# Reshaping a nanobody against an antirestriction protein

The surface this nanobody covered was a stretch of helices, bordered by a short strand-and-loop segment and the C-terminal tail. It belonged to our target, an antirestriction protein from Enterobacteriaceae.

Target sequence: MLDIKTISVREVSHSKRTCFYPAAFSGAFILGETMILNFMRNHSDNYDGGRWKYFSCTNGAFFSAPENETYRLSLPNYFQESVSGKVAGIIAMIYALSNLSGVADDKGFHNLTEYLVHKYNLLWQYVNTLSSEEYGQIKRACD

Starting nanobody: QVQLQESGGGLVQPGGSLRLSCAASGTTFRGYDVGWYRQAPGKERELVASIWGRIKIHYAESVEGRFTISRDNVKNTLYLQMNSLKPEDTAMYYCRDYVWGSWGQGTQVTVSS

Modelled complex:
């Protein structure tokens, strides 16, 4: 019998947002935040900056989300869908963790690489608990 | 930051082949998502081929089976091998780095009899 664990999410208070990306990306947090913002800038034609929300999962995963209810995404794998701010933020975080772990690995930063890969896996554990629609969008965007 | 420079364009007959190169400086392509785009005069830039999710390769339907994207991590260079070229492949070709959002300056490919 599979024991299905519940992963809960809480919003990180606005006053603690400066600690969010260091917790999510460890020593690579400046580049990691840059990758997330550039992801939205490059791939969403209705992203115009604005506020972000920050989320912590009980399994240790993190993700952020731009504030609007929907964003149109156009990705280099021909994914073209409107997604929620939550889904957009999760896709951006997966993208950032994946590419940032590649940077860390290329530079020989083994502890940082392991940290980022671990956060990547934890975020996918959370994604596995989402609705079929949300899960499908994230899987297709990351394919 | 990364700076990108395309090369390898030119004039070629229908059915011919060209290999485009995109050299990166400032940082490495290794392990990053990258792609090739093209833009014909008066048209919007369109995605031709990409490496996405670090290893997954995608092609526009119009070029699948004729074009091949590849990467040489030692030379820090992205390639686009273009075979069985058609007049409708005529365009300015650009490489793109998705980490920084950088574009190259482009290299012209002209397919004409």
């Amino acid at each position: 019998m599979l024991d299905i664990k519940t992963i809960s999410v809480r919003e990180v208070s606005h006053s603690k947002r400066t600690c969010f990306y260091p917790a999510a990306f460890s020593g690579a947090f400046i580049l990691g935040e840059t990758m997330i913002l550039n992801f939205m800038r490059n791939h969403s034609d209705n992203y115009d900056g604005g506020r972000w929300k920050y989320f912590s999962c009980t399994n240790g995963a993190f993700f952020s989300a731009p504030e609007n209810e929907t964003y149109r995404l156009s990705l280099p794998n021909y994914f073209q869908e409107s997604v929620s701010g939550k889904v957009a933020g999760i896709i951006a975080m997966i993208y950032a963790l994946s590419n940032l772990s590649g940077v860390a690995d290329d530079k020989g930063f083994h502890n940082l690489t392991e940290y980022l890969v671990h956060k990547y896996n934890l975020l996918w554990q959370y994604v596995n608990t989402l609705s079929s629609e949300e899960y499908g969008q994230i899987k297709r965007a990351c394919d | 930051q990364v700076q990108l420079q395309e090369s390898g364009g030119g004039l070629v007959q229908p059915g011919g082949s060209l290999r485009l190169s995109c050299a990166a400086s400032g940082t490495t392509f290794r392990g990053y998502d990258v792609g090739w785009y093209r833009q014909a005069p008066g048209k919007e830039r369109e995605l031709v081929a990409s490496i996405w999710g670090r290893i997954k390769i995608h092609y526009a339907e119009s070029v699948e089976g004729r074009f091949t994207i590849s990467r040489d991590n030692v030379k820090n260079t992205l390639y686009l091998q273009m075979n069985s070229l058609k007049p409708e492949d005529t365009a300015m070709y650009y490489c793109r780095d998705y980490v920084w959002g950088s574009w190259g300056q482009g290299t012209q490919v002209t397919v004409s009899s």

Every structure and outcome here came from computer models, and none was checked at the bench. A script chose swaps in the nanobody, and each round was compared with the best design so far, the reference. Numbering is sequential along each chain, not by an antibody scheme.

## Arg54Leu and Gly101Glu

Arg54, in CDR2, rested on target Ser98, while Gly101, in CDR3, grazed target Asn42. Together the swaps left the predicted hold on the target far looser. No reliable pose emerged, so neither could be singled out.

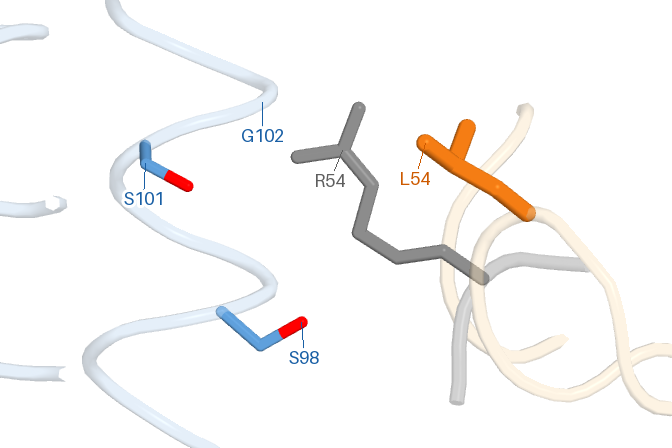
Arg54Leu near target Ser98, Ser101 and Gly102, with the old side chain gray, the new orange and target residues blue. Each close-up shows one of several predicted models, with close polar atoms joined by dashes; the discussion ignores those that don't recur across predictions.

## Ser50Gly and Trp100Phe

Ser50, in CDR2, lay against target Pro76 and hydrogen-bonded to its backbone; Trp100, in CDR3, leaned on target Leu31. When modeled, this pair appeared to impair binding severely. The pose was uncertain, but losing a hydroxyl and shrinking a ring could both have mattered.

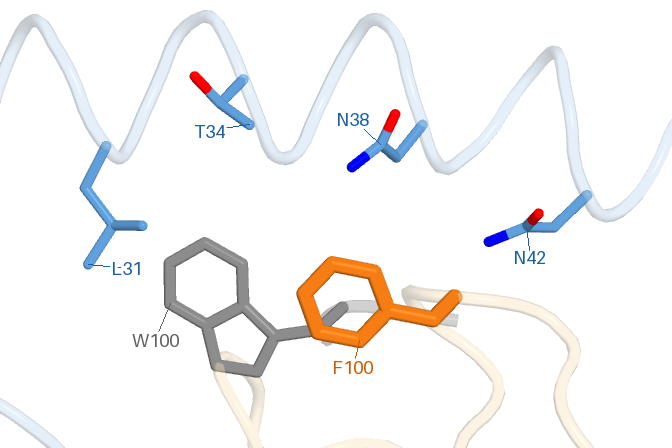
Trp100Phe with target Leu31, Thr34, Asn38 and Asn42.

## Gly31Arg, Lys56Leu and Arg96Gly

Lys56, in CDR2, touched target Asp143 and hydrogen-bonded to the Cys142 backbone. Gly31 in CDR1 and Arg96 in CDR3 only brushed target Asn99 and Asn42, respectively. The variant was expected to bind much less tightly than the reference. It found no convincing pose; perhaps leucine suited the acidic tail poorly.

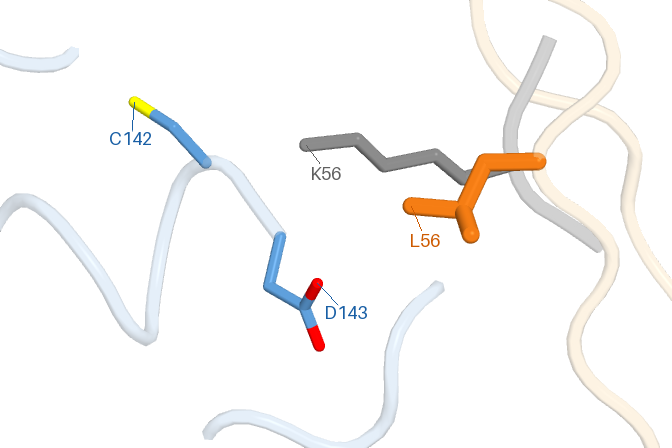
Lys56Leu beside target Cys142 and Asp143.

## Arg30Asn, Trp52Met and Gly101Ser

Arg30, in CDR1, formed a salt bridge with target Asp106, and Gly101 skimmed Asn42. Trp52, in CDR2, nestled among target Phe39, Leu75, Pro76, Asn77 and Tyr95, hydrogen-bonding to the Ala141 backbone. Once these swaps were in, predicted affinity was lower. The placement was unreliable, though methionine plausibly could not replace tryptophan's broad ring and hydrogen-bond donor.

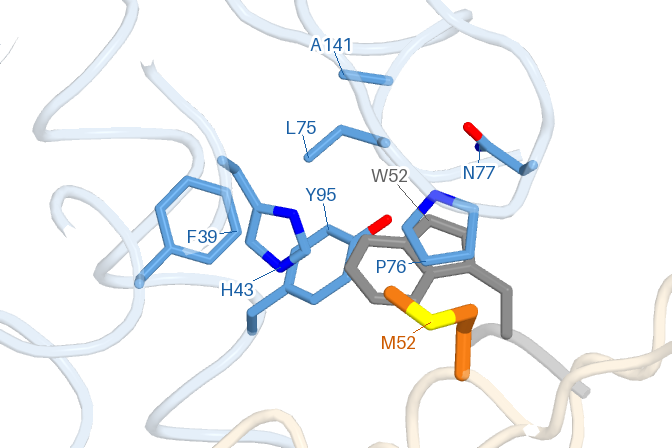
Trp52Met among target Phe39, Leu75, Pro76, Tyr95 and Ala141.

## Ser50Ile, Lys56Val and Val99Lys

Ser50 and Lys56 bonded to the target backbone at Pro76 and Cys142. Val99, in CDR3, touched target Met35 and Asn99, its backbone bonding to Tyr95. The swaps loosened the computed hold. No trustworthy pose resulted; possible costs included two lost polar side chains and a charge beside methionine.

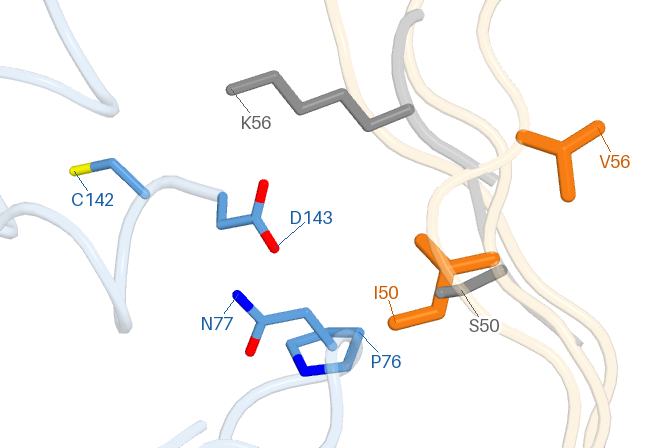
Ser50Ile and Lys56Val near target Pro76, Asn77, Cys142 and Asp143.

## Ser50Asn and Tyr59Gln

Ser50 again started against target Pro76, while Tyr59, in CDR2, hardly reached target Tyr78. In the model, these swaps appeared to weaken binding greatly. The pose was unresolved. Position 50 may need something both small and polar, although it never changed alone.

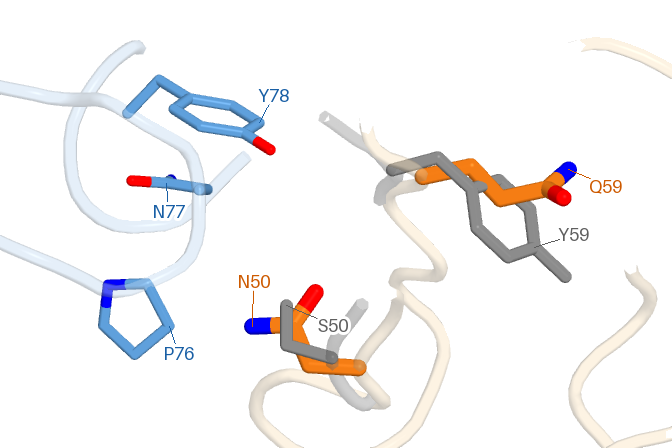
Ser50Asn and Tyr59Gln near target Pro76, Asn77 and Tyr78.

## Trp52His and Gly101Asn

Trp52 filled the site around target Phe39 and Tyr95, and Gly101 sat at the fringe by Asn42. This variant was predicted to bind far less tightly. With no dependable pose, I could only suspect that histidine's ring was too small, or that position 101 needed glycine.

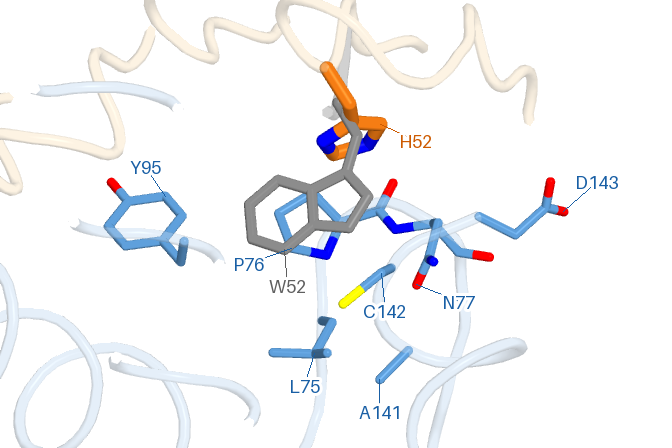
Trp52His with target Leu75, Pro76, Asn77, Tyr95 and Ala141.

## Arg30Tyr

Arg30 lay against target Asp106, pairing with its charge. With tyrosine in the sequence, predicted affinity was higher, and this became the reference. Tyr30 only grazed target Val103, so its contacts did not explain the gain. The salt bridge was apparently dispensable, as exposed ones often are.

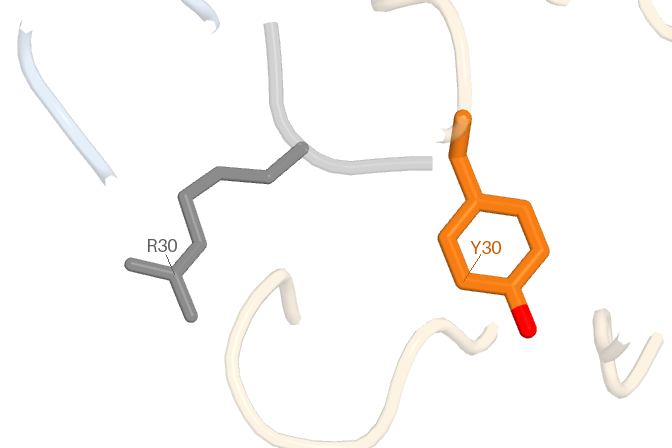
Arg30Tyr, with no target residue close enough to draw.

## Tyr98His

Tyr98, in CDR3, pressed against target His43 and Pro76, its backbone hydrogen-bonding to Asn42. This single swap left the modeled hold much looser. No credible pose remained. The smaller, more polar ring probably made a poorer partner for the proline.

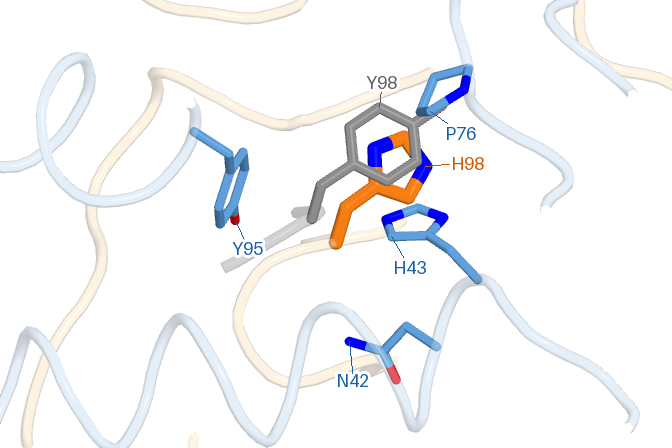
Tyr98His with target Asn42, His43, Pro76 and Tyr95.

## Phe29Tyr and Gly53Asn

Phe29, in CDR1, rested on target Val103; Gly53, in CDR2, scarcely met target Ser98. The modeled pair appeared to enhance binding and was carried forward. Tyr29 kept no steady contact, but Asn53 hydrogen-bonded to target Ser98 and the Cys142 backbone. Bridging helix and tail may have helped, though neither swap was tried alone.

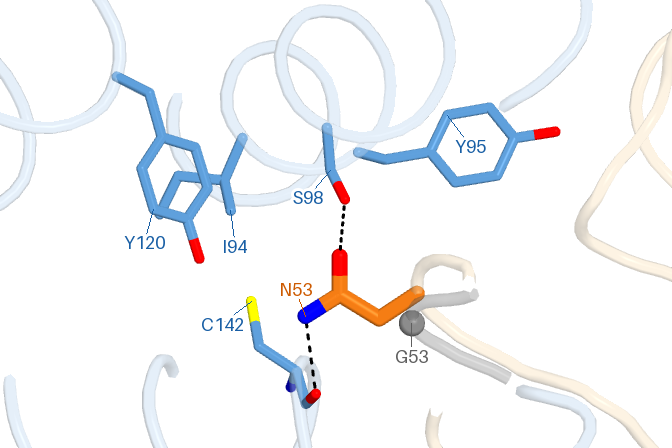
Gly53Asn near target Tyr95, Ser98 and Cys142.

## Tyr32Asn and Tyr98Phe

Tyr32, in CDR1, covered target Gly102 and Val103, with hydrogen bonds to Asn99, Gly102 and Asp106. Tyr98 touched target His43 and Pro76, its backbone bonding to Asn42 and Tyr95. The variant was expected to bind about as well as the reference, which stayed. Asn32 lost steady contact and Phe98 kept only Pro76. The contacts did not explain this tolerance, but neither hydroxyl seemed essential.

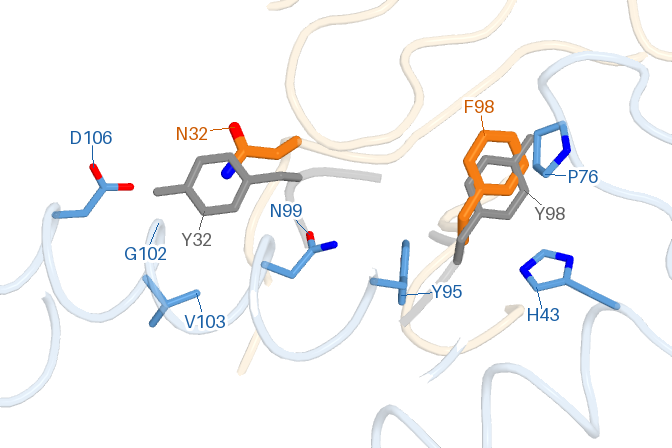
Tyr98Phe and Tyr32Asn with target His43, Pro76, Val103 and Asp106.

## Tyr32Phe and Arg54Tyr

Tyr32 still bonded along the helix carrying target Asp106, and Arg54 now rested on Gly102. With both swaps in, computed affinity rose, giving a new reference.

Phe32 settled against target Leu31, Asn99, Leu100 and Val103. Tyr54 covered target Asn99, Gly102 and Val103, hydrogen-bonding to the Gly102 backbone and Asp106. Nanobody Asn73 also gained a bond to Asp106, while Asn53 traded its Ser98 bond for packing. The rings seemed to divide the work, one finding hydrophobic neighbors and the other taking over the polar partners.

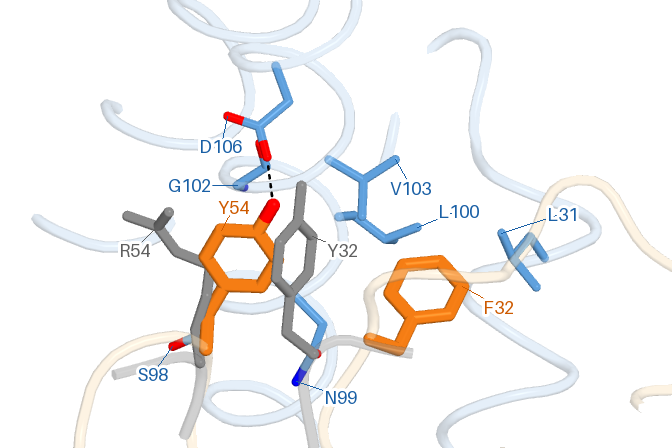
Tyr32Phe and Arg54Tyr with target Leu31, Leu100, Gly102, Val103 and Asp106.

## Tyr30Leu, Asn53Leu and Tyr54Arg

Tyr30 brushed target Val103 and Lys107, Asn53 bonded to the Cys142 backbone, and Tyr54 spanned Asn99 to Asp106. These swaps left the predicted hold looser.

Leu30 made no lasting contact, and Leu53 touched target Tyr95 and Cys142 without a hydrogen bond. Arg54 touched target Gly102 and bonded to the Ser98 backbone but missed Asp106, while nanobody Phe32 slipped off target Leu31 and Asn99. These losses probably shared the cost.

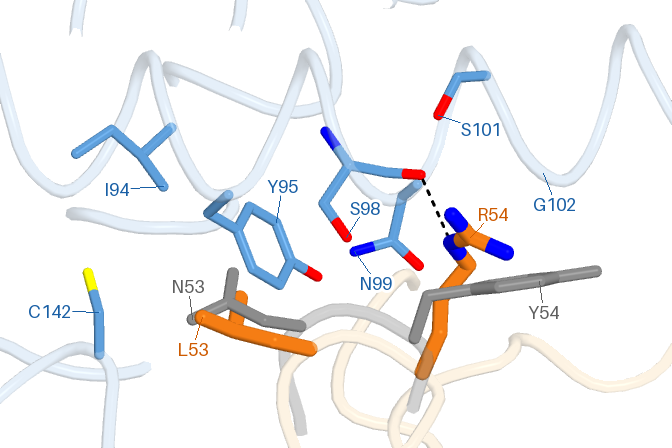
Tyr54Arg and Asn53Leu near target Tyr95, Ser98, Gly102 and Cys142.

## Ile55Arg and Ile57Leu

Neither CDR2 isoleucine touched the target consistently. When modeled, the swaps appeared to leave binding essentially unaffected, and the reference stood. The replacements also stayed clear of the target, which likely explained the indifference.

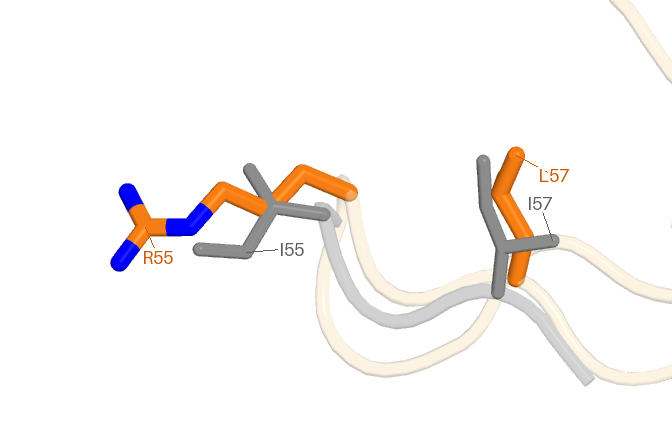
Ile55Arg and Ile57Leu, with no target residue near enough to show.

## Val34Ala, Ile55Arg and Ile57Leu

The same pair returned with a swap at Val34, in CDR1; none of the original residues had a steady target contact. This variant was predicted to bind more tightly, and all three swaps were kept. The new residues made no steady contact either, but Tyr30 now leaned on target Lys107. Comparison with the previous round pointed to Val34Ala, at least in this company, perhaps through a repositioning of CDR1.

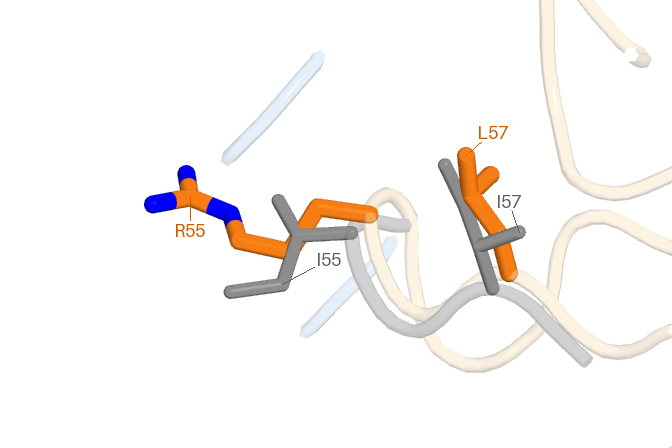
Ile55Arg and Ile57Leu, with no target residue within drawing range.

## Trp52Asp, Arg96Gly and Tyr98Trp

Trp52 occupied its site, which now included target His43, and Arg96 grazed Asn42. Tyr98 touched target Pro76, its backbone bonding to Asn42 and Tyr95. Once these swaps were in, predicted affinity was far lower. The nanobody took a different pose, with none of the new residues in steady contact. A charge in the largely hydrophobic tryptophan site was one likely cause.

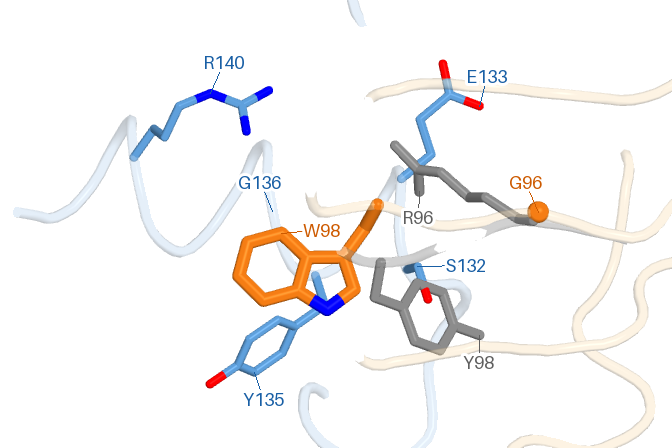
Tyr98Trp and Arg96Gly, with target Ser132, Glu133, Tyr135, Gly136 and Arg140.

## What this target wants

The best design overall came from the Val34Ala round, with a confidently modeled interface and predicted binding far better than at the start. It carried Phe29Tyr, Arg30Tyr, Tyr32Phe, Val34Ala, Gly53Asn, Arg54Tyr, Ile55Arg and Ile57Leu.

Its sequence: QVQLQESGGGLVQPGGSLRLSCAASGTTYYGFDAGWYRQAPGKERELVASIWNYRKLHYAESVEGRFTISRDNVKNTLYLQMNSLKPEDTAMYYCRDYVWGSWGQGTQVTVSS

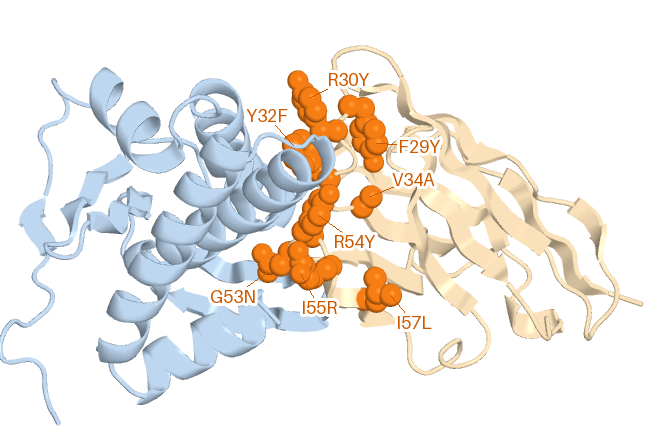
The final complex, with the target pale blue, the nanobody pale orange and side chains that differ from the start as orange spheres.

The predictions favored keeping a core around target Pro76 and Tyr95: tryptophan at nanobody position 52, small polar serine at 50, and tyrosine or perhaps phenylalanine at 98. Nanobody Leu47 and Ala60 held target Tyr78, Lys56 and His58 met the tail, and Asp33, Val99 and Trp100 lined the helices.

Around target Val103, they favored aromatic rings at nanobody positions 30, 32 and 54, the last with a hydroxyl for Asp106. They also favored asparagine at 53 to reach the target's Cys142 backbone, and small alanine at 34.

They argued against histidine at 98 and, less directly because those swaps came in groups, against replacing Ser50, Trp52 or Gly101, or making Lys56 hydrophobic.